Binder notebook: an antibody Fv against the RNA polymerase alpha C-terminal domain from Pedobacter

The target is the C-terminal domain of the RNA polymerase alpha chain from Pedobacter, a small helical domain that in bacteria helps the enzyme engage promoter DNA and transcription activators. The binder is an antibody Fv, one heavy and one light variable domain. Both the structures and the binding outcomes below come from computation, not from the bench, so each effect is a prediction.

Target sequence: MEKEDILDIPIEKLGFSSNFRRACDTMNVSTLNDITSVLPEQLINKKGFSYSWLGELSAYLDKKGLLHLLQRP

Starting design, heavy and light chains: VH: EVQLVESGGGLVQPGRSLRLSCAASGFYLLLNSMHWVRQVPGKGLEWVSGISAFDGNTGYVKSVKGRFTISRDNAKNSLYLQMNSLRAEDTALYYCVKTLNYGDFGFYRQSWGQGTLVTVSS VL: DIQMTQSPSTLSASVGDRVTITCRASQSISNKLAWYQQKPGKAPKFLIYKASKLERGTPSRFSGSGDGTEFSLTISSLQPDDFATYYCLEYLNFPYTFGQGTKVEIK

A model of the two together, with the target as the first chain:
């Protein structure tokens, strides 16, 4: 599986915690691409956003070599 | 690539003020914890001040609290340190530092600038 | 505020030696302990976070251990590039506190 291919896989299939998945539902995001394609200001203002959610996301992306998709302008 | 460029250092007399700036690129300040760390030449490191990602909670080392103010401008992707009532013991090289800090998930992917020298002398 | 006591202040060693540096916190900091390496005239290099997790690019001869109040950094086989000053940092909550540093010198 190519690294970028995981960006369009439904989040529920990627092995995140149940709390992470529930937060994603509240934030109305279904894939990693839904998350990495929006500006940080929009992301932090979504209902369901938290330090814990961002931390789990960041650790996952870092492990996959994709953290730059979140952190680069 | 991540870059941090400090500026605003210089020679000033005790009691005066300076404002340090850190221009950031290659990452969003809003998503990172930002810090000022200082070092007297030939001496150890001292954490001075920090500002947390998005909620912007700040902290200061005891010796500067009430005199220094950390702030950020997310639109300009820049970090600042306003230093008032400067003392000789504030003389140091001041580093801008960014890190991911999301509790149990991280304190990593840290970057340091090259520093800006502040000399407080009569 | 949390006090960090780092020891020894100076350590003389030869290439190939196993080197251990310790940090002690005045109260529990859980695993919120980082290690840095610094060479003269350069910014510190971030090595380890969460007491034992290597930052990307940290050589595998470096390892960290500890939890609570007692922590150590070990270099399993000292290399010429490892002669430097090492600092620990507690980052439990603001304000953060560095240890005083340990200078690792050639014997």
């Amino acid at each position: 599986m190519e690294k970028e291919d995981i960006l369009d896989i439904p989040i529920e299939k990627l092995g995140f915690s149940s709390n992470f998945r529930r937060a994603c539902d509240t934030m109305n995001v279904s894939t990693l691409n839904d998350i990495t394609s929006v500006l940080p200001e929009q992301l932090i203002n979504k209902k369901g956003f938290s330090y814990s959610w961002l931390g789990e996301l960041s650790a996952y992306l870092d492990k996959k070599g994709l953290l730059h998709l979140l952190q680069r302008p | 690539e991540v870059q941090l460029v400090e500026s605003g250092g210089g020679l000033v007399q005790p009691g005066r003020s300076l404002r340090l700036s850190c221009a950031a690129s290659g990452f969003y300040l809003l998503l990172n914890s930002m810090h000022w760390v200082r070092q007297v030449p030939g001496k150890g490191l001292e954490w001075v001040s920090g500002i947390s990602a998005f909620d912007g909670n700040t902290g200061y080392v005891k010796s500067v609290k009430g005199r220094f103010t950390i702030s950020r401008d997310n639109a300009k992707n820049s970090l600042y340190l306003q230093m008032n009532s400067l003392r000789a013991e504030d003389t140091a090289l001041y580093y801008c530092v960014k890190t991911l800090n999301y509790g149990d998930f991280g304190f990593y992917r840290q970057s340091w600038g090259q520093g800006t020298l502040v000399t407080v002398s009569s | 505020d949390i006090q960090m006591t780092q020891s020894p202040s100076t350590l003389s060693a030869s290439v190939g030696d196993r080197v251990t540096i310790t940090c002690r916190a005045s109260q529990s900091i859980s695993n919120k302990l980082a290690w840095y390496q610094q060479k003269p005239g350069k910014a510190p290099k971030f090595l380890i976070y969460k007491a034992s997790k290597l930052e990307r690019g940290t050589p595998s001869r470096f390892s960290g251990s500890g939890d609570g109040t007692e922590f150590s950094l070990t270099i399993s086989s000292l290399q010429p590039d490892d002669f430097a000053t090492y600092y620990c940092l507690e980052y439990l909550n603001f304000p953060y506190t560095f240890g005083q540093g340990t200078k690792v010198e050639i014997k």

Residues are numbered sequentially along each chain. In the starting model the heavy chain does most of the work. From its first loop, Tyr28, Leu30, Leu31 and Asn32 meet the target around Pro40 and Gln71. From the second, Phe54 sits among the target's Ile44, Phe49, Tyr51 and Leu54, while Asp55 hydrogen-bonds to the target's Tyr51. From the third, Tyr102 and Phe105 lie along the helix carrying the target's Gly55, Glu56 and Ser58, and Tyr108 and Arg109 reach the target's Asp62. The light chain adds Arg56, which also pairs with that Asp62. This design is the first current lead, and each mutant is compared with whichever design holds that place.

The first mutant carries one edit in the light chain, Arg56 to Glu. It scores below the current lead in predicted binding, by a plain margin, and is set aside. In the lead, the Arg56 side chain forms a salt bridge with the target's Asp62 and a hydrogen bond to that residue's backbone. With Glu, the model no longer settles on a reliable placement, so its new contacts can't be read. A likely reason is charge: an acid now faces an acid.

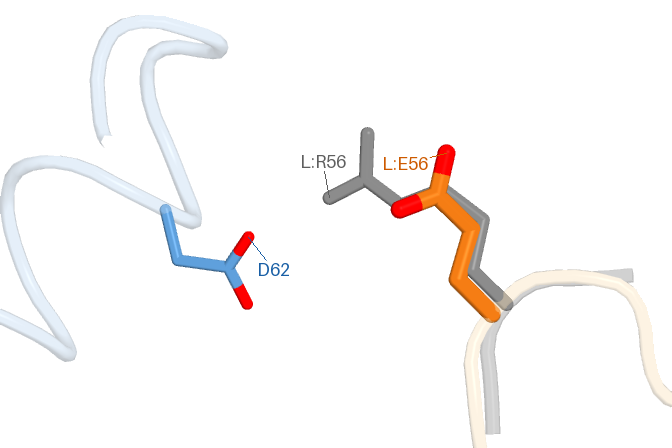
Light-chain Arg56 to Glu beside the target's Asp62, with the old side chain in gray, the new one in orange and the target in blue. Here and below, any dashes link polar atoms that lie close in one sampled model; the text follows the consensus of the predictions, so the two can differ.

Next comes an edit in the first heavy-chain loop, Leu30 to Asp. This mutant is predicted to destabilize the complex strongly, and the lead stays. Leu30 rests against the target's Pro40, Glu41 and Ile44, a mostly greasy patch with an acid at its edge. The model gives no trustworthy placement for Asp30. Asp probably suits this spot badly because it is charged where Leu was oily, and it shares its negative charge with the nearby Glu41.

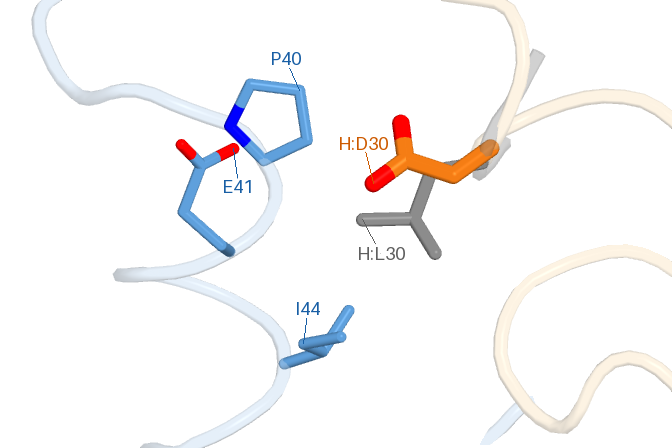
Heavy-chain Leu30 to Asp, with the target's Pro40, Glu41 and Ile44.

In the third heavy-chain loop, the edit is Phe105 to Tyr. The mutant is computed to be favorable, plainly better than its parent, and becomes the current lead; Tyr105 is carried forward. Phe105 lies against the target's Ser52, Gly55 and Glu56, and Tyr105 keeps the contacts with Gly55 and Glu56. The ring stays and a hydroxyl is added, which perhaps sits more comfortably than bare Phe in a neighborhood with polar and charged groups.

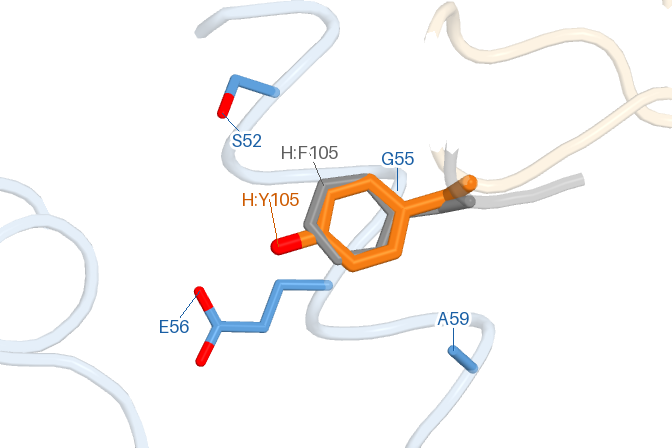
Heavy-chain Phe105 to Tyr near the target's Ser52, Gly55, Glu56 and Ala59.

The same position is edited again, Tyr105 to Gly. Computed binding goes down a long way, and the current lead keeps Tyr105. The Tyr side chain had covered the target's Gly55 and Glu56; Gly has no side chain to do so, and the model finds no dependable pose for the mutant. The simplest inference is that something must fill this space.

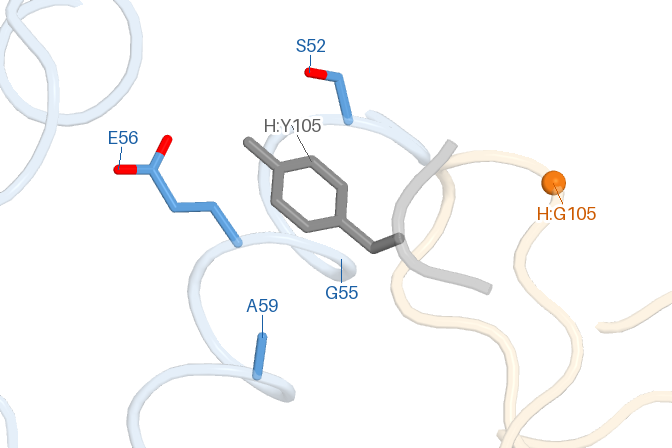
Heavy-chain Tyr105 to Gly, with the mutant laid onto the earlier design's pose, near the target's Ser52, Gly55, Glu56 and Ala59.

A little further along the same loop, the edit is Gln110 to Glu. This is a poorer predicted binder than the lead, by a plain margin, and is dropped. Neither Gln110 nor Glu110 holds a lasting contact with the target. The one recorded change is at a distance: heavy-chain Tyr102 loses its hydrogen bond to the target's Gln71. That loss agrees with the outcome, but the contacts don't show how the edit causes it.

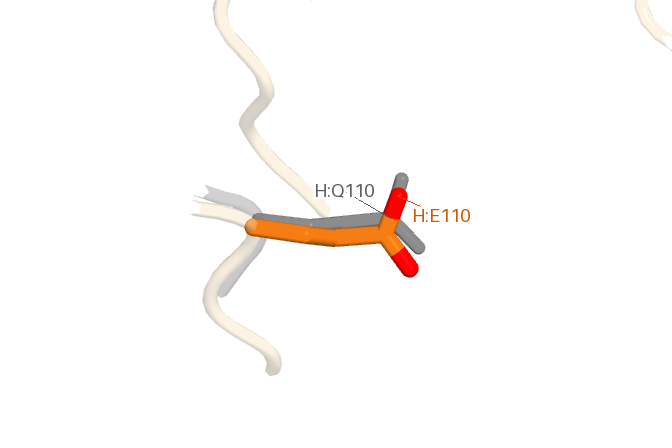
Heavy-chain Gln110 to Glu, with no target residue close enough to be drawn.

Now the edit is Tyr108 to Glu, also in the third heavy-chain loop. The mutant is predicted to destabilize the complex by a large margin, so Tyr108 stays. In the lead, Tyr108 makes light contact with the target's Ser58, Ala59 and Asp62. Glu108 holds on to none of them, and Tyr102 no longer rests against the target's Tyr51. Repulsion between Glu108 and the target's Asp62 is the probable reason, as both are negative.

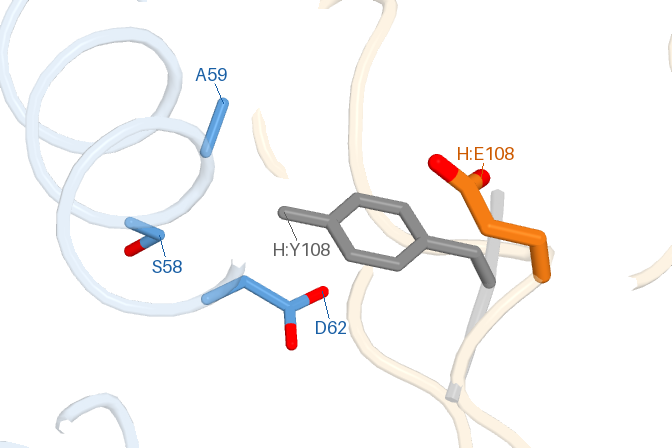
Heavy-chain Tyr108 to Glu, with the target's Ser58, Ala59 and Asp62.

The neighboring residue is edited next, Arg109 to Ser. This mutant scores far below the current lead in predicted binding and goes no further. Arg109 forms a salt bridge with the target's Asp62 and lies against the target's Leu67; Ser109 keeps only a faint touch on Leu67. Heavy-chain Leu100 picks up contact with Leu67, but Leu30 loses the target's Ile44, and Tyr102 loses both Tyr51 and its hydrogen bond to Gln71. The missing positive charge opposite Asp62 likely matters most.

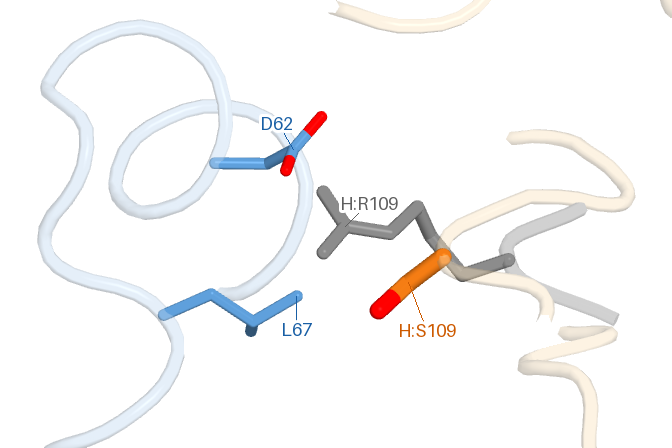
Heavy-chain Arg109 to Ser, with the target's Asp62 and Leu67.

In the second heavy-chain loop, the edit is Phe54 to Val. The mutant is computed to be favorable by a large margin and becomes the current lead, now carrying both Tyr105 and Val54. Phe54 touches the target's Ile44, Phe49, Tyr51 and Leu54. Val54 keeps the first three and gives up Leu54, and heavy-chain Leu31 loses its contact with the target's Gln71. Since contacts are lost, not gained, their number can't explain the improvement; a smaller oily side chain may simply fit this pocket with less crowding.

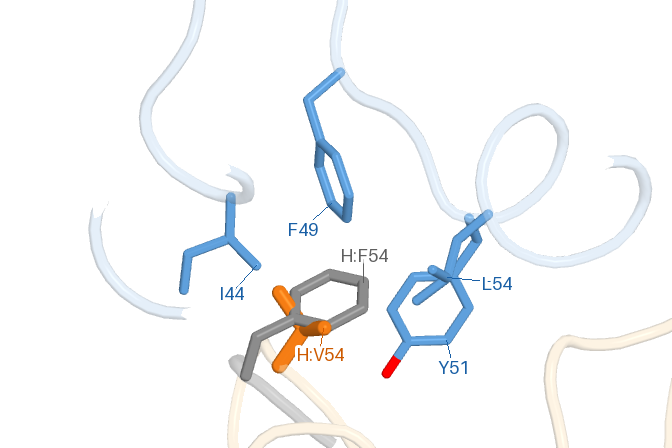
Heavy-chain Phe54 to Val, with the target's Ile44, Phe49, Tyr51 and Leu54.

Back at position 108, the edit is Tyr108 to Trp. It is a poorer predicted binder, plainly though not drastically, and Tyr108 remains in the lead. Tyr108 lies against the target's Asp62, while Trp108 forms a hydrogen bond to it. A new hydrogen bond might look like a gain, yet the prediction says otherwise; the greater bulk of Trp is a possible cost.

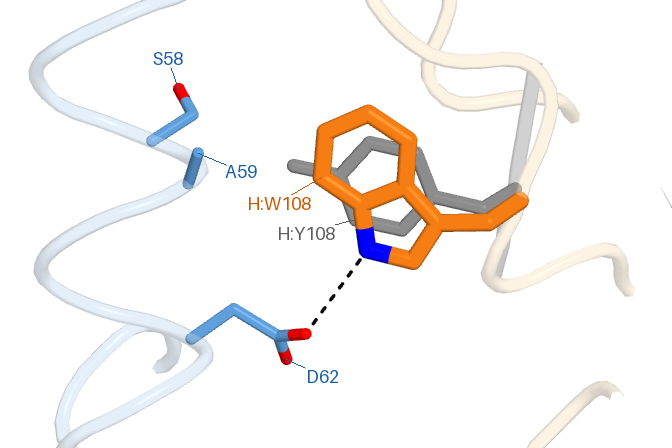
Heavy-chain Tyr108 to Trp, with the target's Ser58, Ala59 and Asp62.

The edit Tyr102 to Gly strips a side chain from the middle of the third loop. Computed binding goes down sharply, and the mutant is discarded. Tyr102 covers the target's Leu54, Gly55 and Ser58 and hydrogen-bonds to Gln71. Gly102 offers only a backbone hydrogen bond to the target's Tyr51. Phe27, Ala53 and Leu100 of the heavy chain gain some packing, but Ala53 and Asp55 each lose a hydrogen bond to Tyr51. Losing a large side chain that is both aromatic and polar is the likely cause.

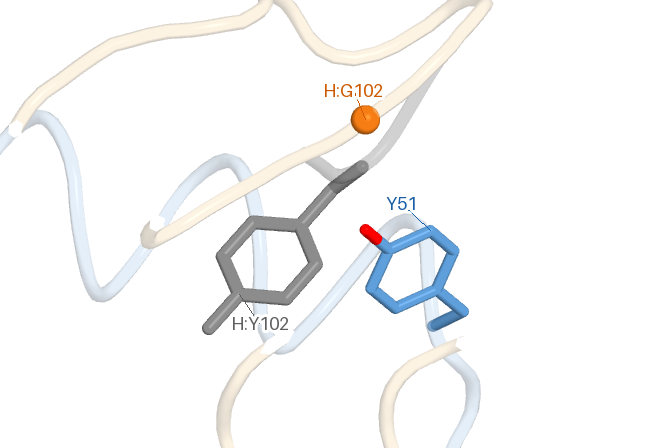
Heavy-chain Tyr102 to Gly, with the old binder laid onto the new pose, near the target's Tyr51.

In the first heavy-chain loop, the edit is Ser33 to Asp. The mutant is computed to be strongly unfavorable, and Ser33 stays. Neither residue has a lasting contact with the target, and the one recorded difference is an added backbone hydrogen bond from heavy-chain Asp55 to the target's Tyr51. The contacts therefore don't explain the drop. A buried or poorly placed charge within the antibody is conceivable, but nothing here demonstrates it.

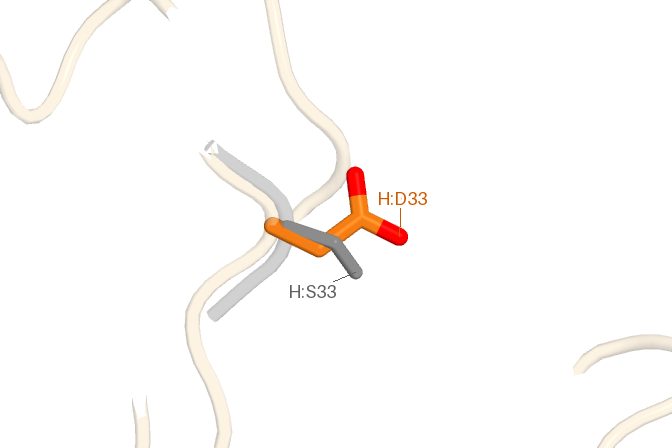
Heavy-chain Ser33 to Asp, with no target residue close enough to be drawn.

Position 108 takes another edit, Tyr108 to Phe. This mutant scores below the lead in predicted binding, by a plain margin. Phe108 still lies against the target's Asp62, as Tyr108 does, but Tyr102 loses its hydrogen bond to the target's Gln71. The edit removes only a hydroxyl, which suggests that some polarity is useful next to the charged Asp62.

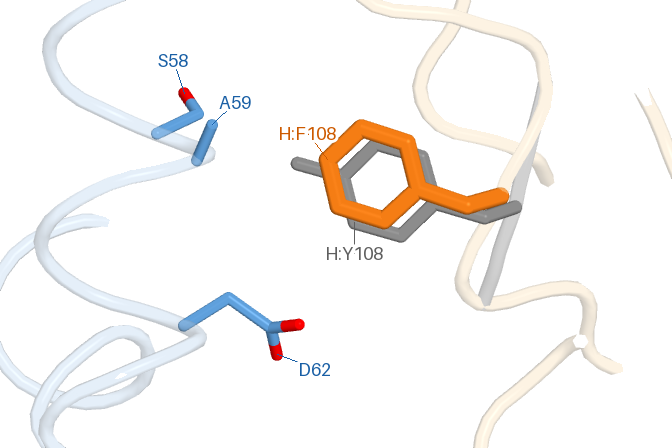
Heavy-chain Tyr108 to Phe, with the target's Ser58, Ala59 and Asp62.

At position 105 the edit is Tyr105 to Leu. The mutant is predicted to destabilize the complex by a wide margin, and the lead is unchanged. Tyr105 touches the target's Ser52, Gly55 and Glu56; Leu105 keeps the latter two. Elsewhere, hydrogen bonds from heavy-chain Asp55 to Tyr51 and from Tyr102 to Gln71 disappear. A purely oily side chain probably suits this partly polar surface poorly.

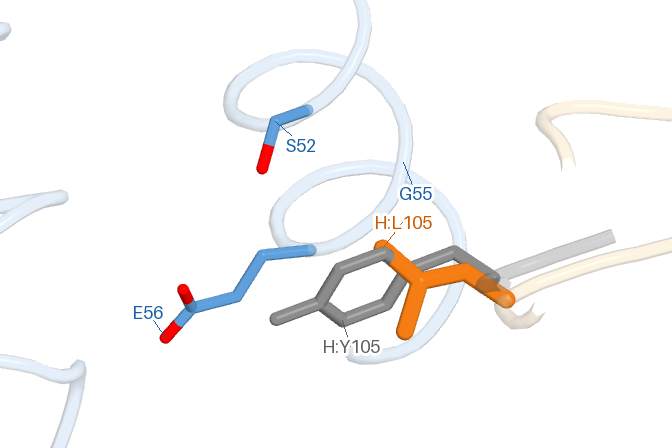
Heavy-chain Tyr105 to Leu, with the target's Ser52, Gly55 and Glu56.

The same residue is then edited from Tyr105 to Asn. This time the predicted binding is essentially level with the current lead, which is kept. Asn105 touches only the target's Gly55, and heavy-chain Asp55 loses its hydrogen bond to Tyr51, yet the prediction hardly moves. An aromatic ring is evidently not essential here in the model; a polar side chain of moderate size seems able to stand in.

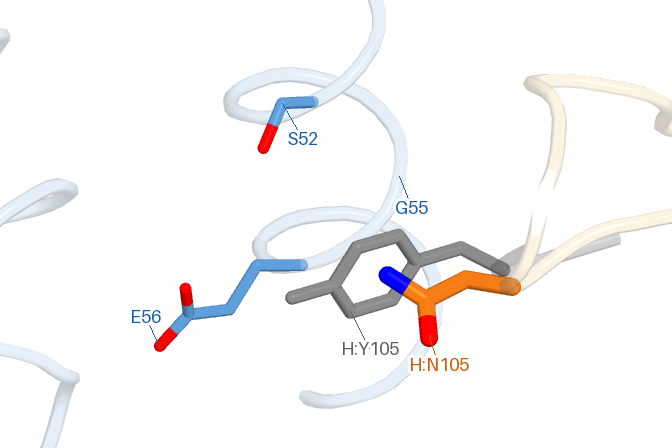
Heavy-chain Tyr105 to Asn, with the target's Ser52, Gly55 and Glu56.

A subtle edit follows in the first heavy-chain loop, Leu31 to Ile. It is a much poorer predicted binder, and Leu31 stays. Leu31 rests on the target's Pro40 and Leu70. Ile31 keeps both and adds the target's Leu54 and Gln71, but the hydrogen bonds from Asp55 to Tyr51 and from Tyr102 to Gln71 vanish. Both side chains are oily and equal in size, so the difference in branching, and hence shape, is the likeliest culprit.

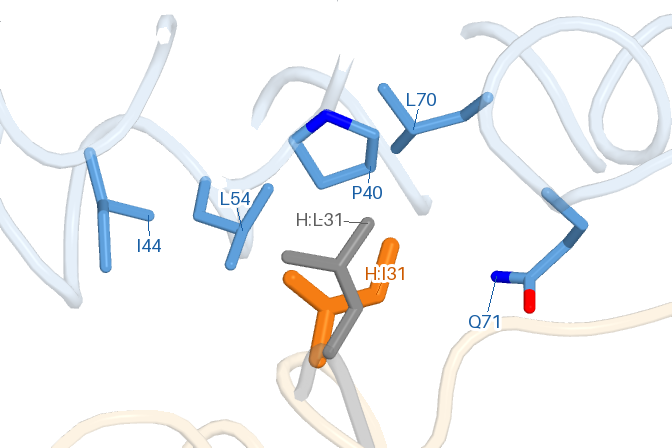
Heavy-chain Leu31 to Ile, with the target's Pro40, Ile44, Leu54, Leu70 and Gln71.

Next door, the edit is Asn32 to Phe. Computed binding goes down by a large amount, and the mutant is not kept. Asn32 hydrogen-bonds to the target's Gln71; Phe32 only lies against it. Tyr28 and Leu31 lose packing on Gln71 and Leu70 respectively, and Tyr102 loses its hydrogen bond to Gln71. Phe is larger and can't replace the polar pairing, which probably accounts for the fall.

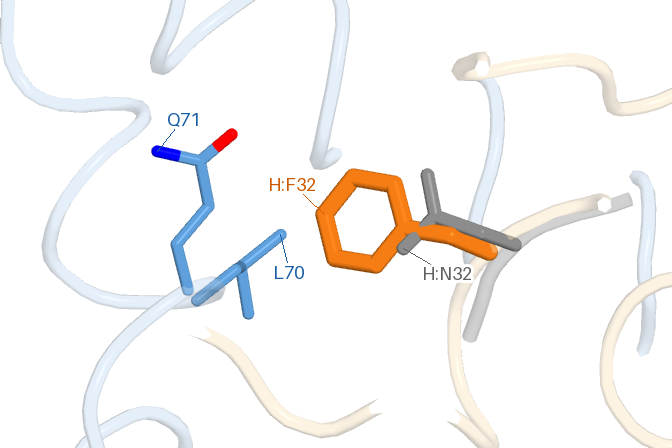
Heavy-chain Asn32 to Phe, with the target's Leu70 and Gln71.

The second loop is revisited with the edit Val54 to Trp. The mutant scores far below the current lead in predicted binding, so Val54 holds. Trp54 touches the same target residues as Val54, namely Ile44, Phe49 and Tyr51, while Tyr102 again loses its hydrogen bond to Gln71. With the direct contacts unchanged, excess size is the plausible problem.

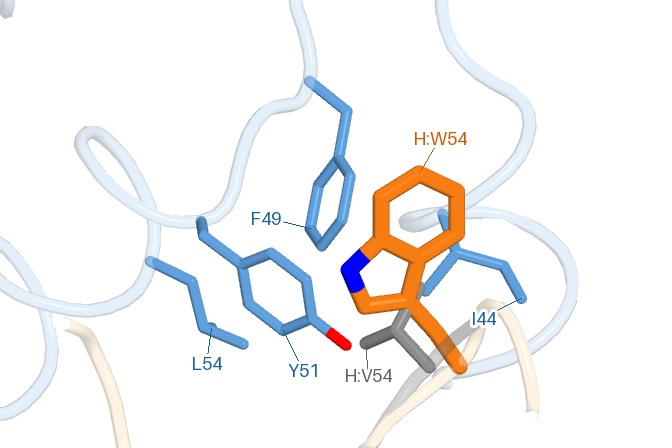
Heavy-chain Val54 to Trp, with the target's Ile44, Phe49, Tyr51 and Leu54.

In the third heavy-chain loop, the edit is Asn101 to Asp. It is computed to be unfavorable, by a plain margin, and the lead stands. Neither side chain holds a steady contact with the target. Around it, Leu31 gains Gln71, but Val54 loses Ile44 and Phe49, and Asp55 loses its hydrogen bond to Tyr51. Those losses fit the weaker prediction; why this edit brings them about is unclear.

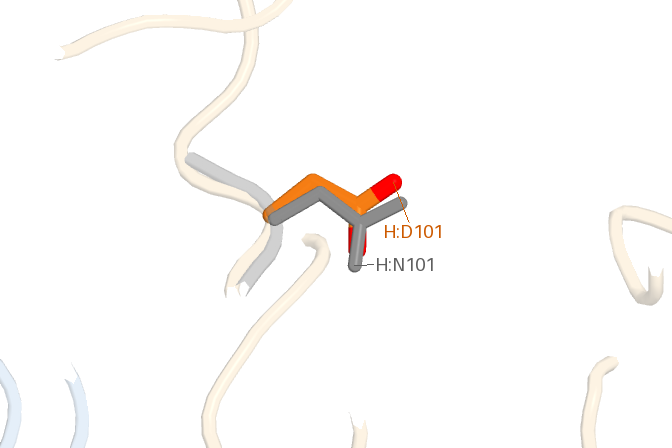
Heavy-chain Asn101 to Asp, with no target residue close enough to be drawn.

The best design overall is thus the current lead with two heavy-chain edits, Phe105 to Tyr and Phe54 to Val. It is computed to be far more favorable than the starting design, and its modelled interface is a confident one.

Final design, heavy and light chains: VH: EVQLVESGGGLVQPGRSLRLSCAASGFYLLLNSMHWVRQVPGKGLEWVSGISAVDGNTGYVKSVKGRFTISRDNAKNSLYLQMNSLRAEDTALYYCVKTLNYGDYGFYRQSWGQGTLVTVSS VL: DIQMTQSPSTLSASVGDRVTITCRASQSISNKLAWYQQKPGKAPKFLIYKASKLERGTPSRFSGSGDGTEFSLTISSLQPDDFATYYCLEYLNFPYTFGQGTKVEIK

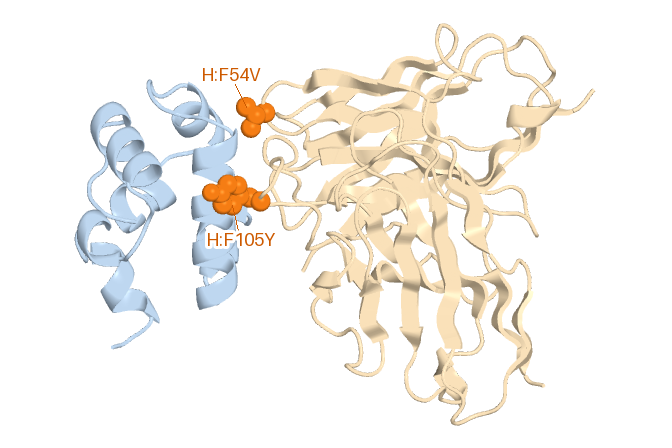
The whole final complex, with the target in pale blue, the binder in pale orange and the side chains that differ from the start as orange spheres.

Taken together, the predictions favor a binder that meets this target with a snug, mixed surface. Around the target's Pro40, Ile44 and Leu70, heavy-chain positions 30 and 31 want oily side chains; Asp fails at 30, and even Ile is a poor swap for Leu at 31. Position 54, facing Ile44, Phe49 and Tyr51, favors a small oily residue: Val is predicted to beat Phe, and Trp does badly. Position 32 favors Asn, which can hydrogen-bond to the target's Gln71.

Along the target's helix, position 102 needs a substantial side chain, and Tyr serves it well, though only Gly was tried instead. Position 105 favors polar character with some size: Tyr and Asn are predicted to be about equal, Phe trails Tyr, and Leu and Gly fall far behind.

The target's Asp62 calls for positive charge, supplied by heavy-chain Arg109. Tyr is the best of the residues tried at neighboring position 108, and Glu there is the worst. Light-chain Arg56 also pairs with Asp62 in the starting model, and Glu is unfavorable there, but that contact is not among those listed for the final design, so its weight is less certain.

What to avoid, then, is negative charge near Asp62 or the oily patch, excess bulk at position 54, and the loss of side chains at 102 and 105. Positions 33, 101 and 110 deserve caution too: acidic edits there are predicted to hurt without touching the target, for reasons the contacts leave open.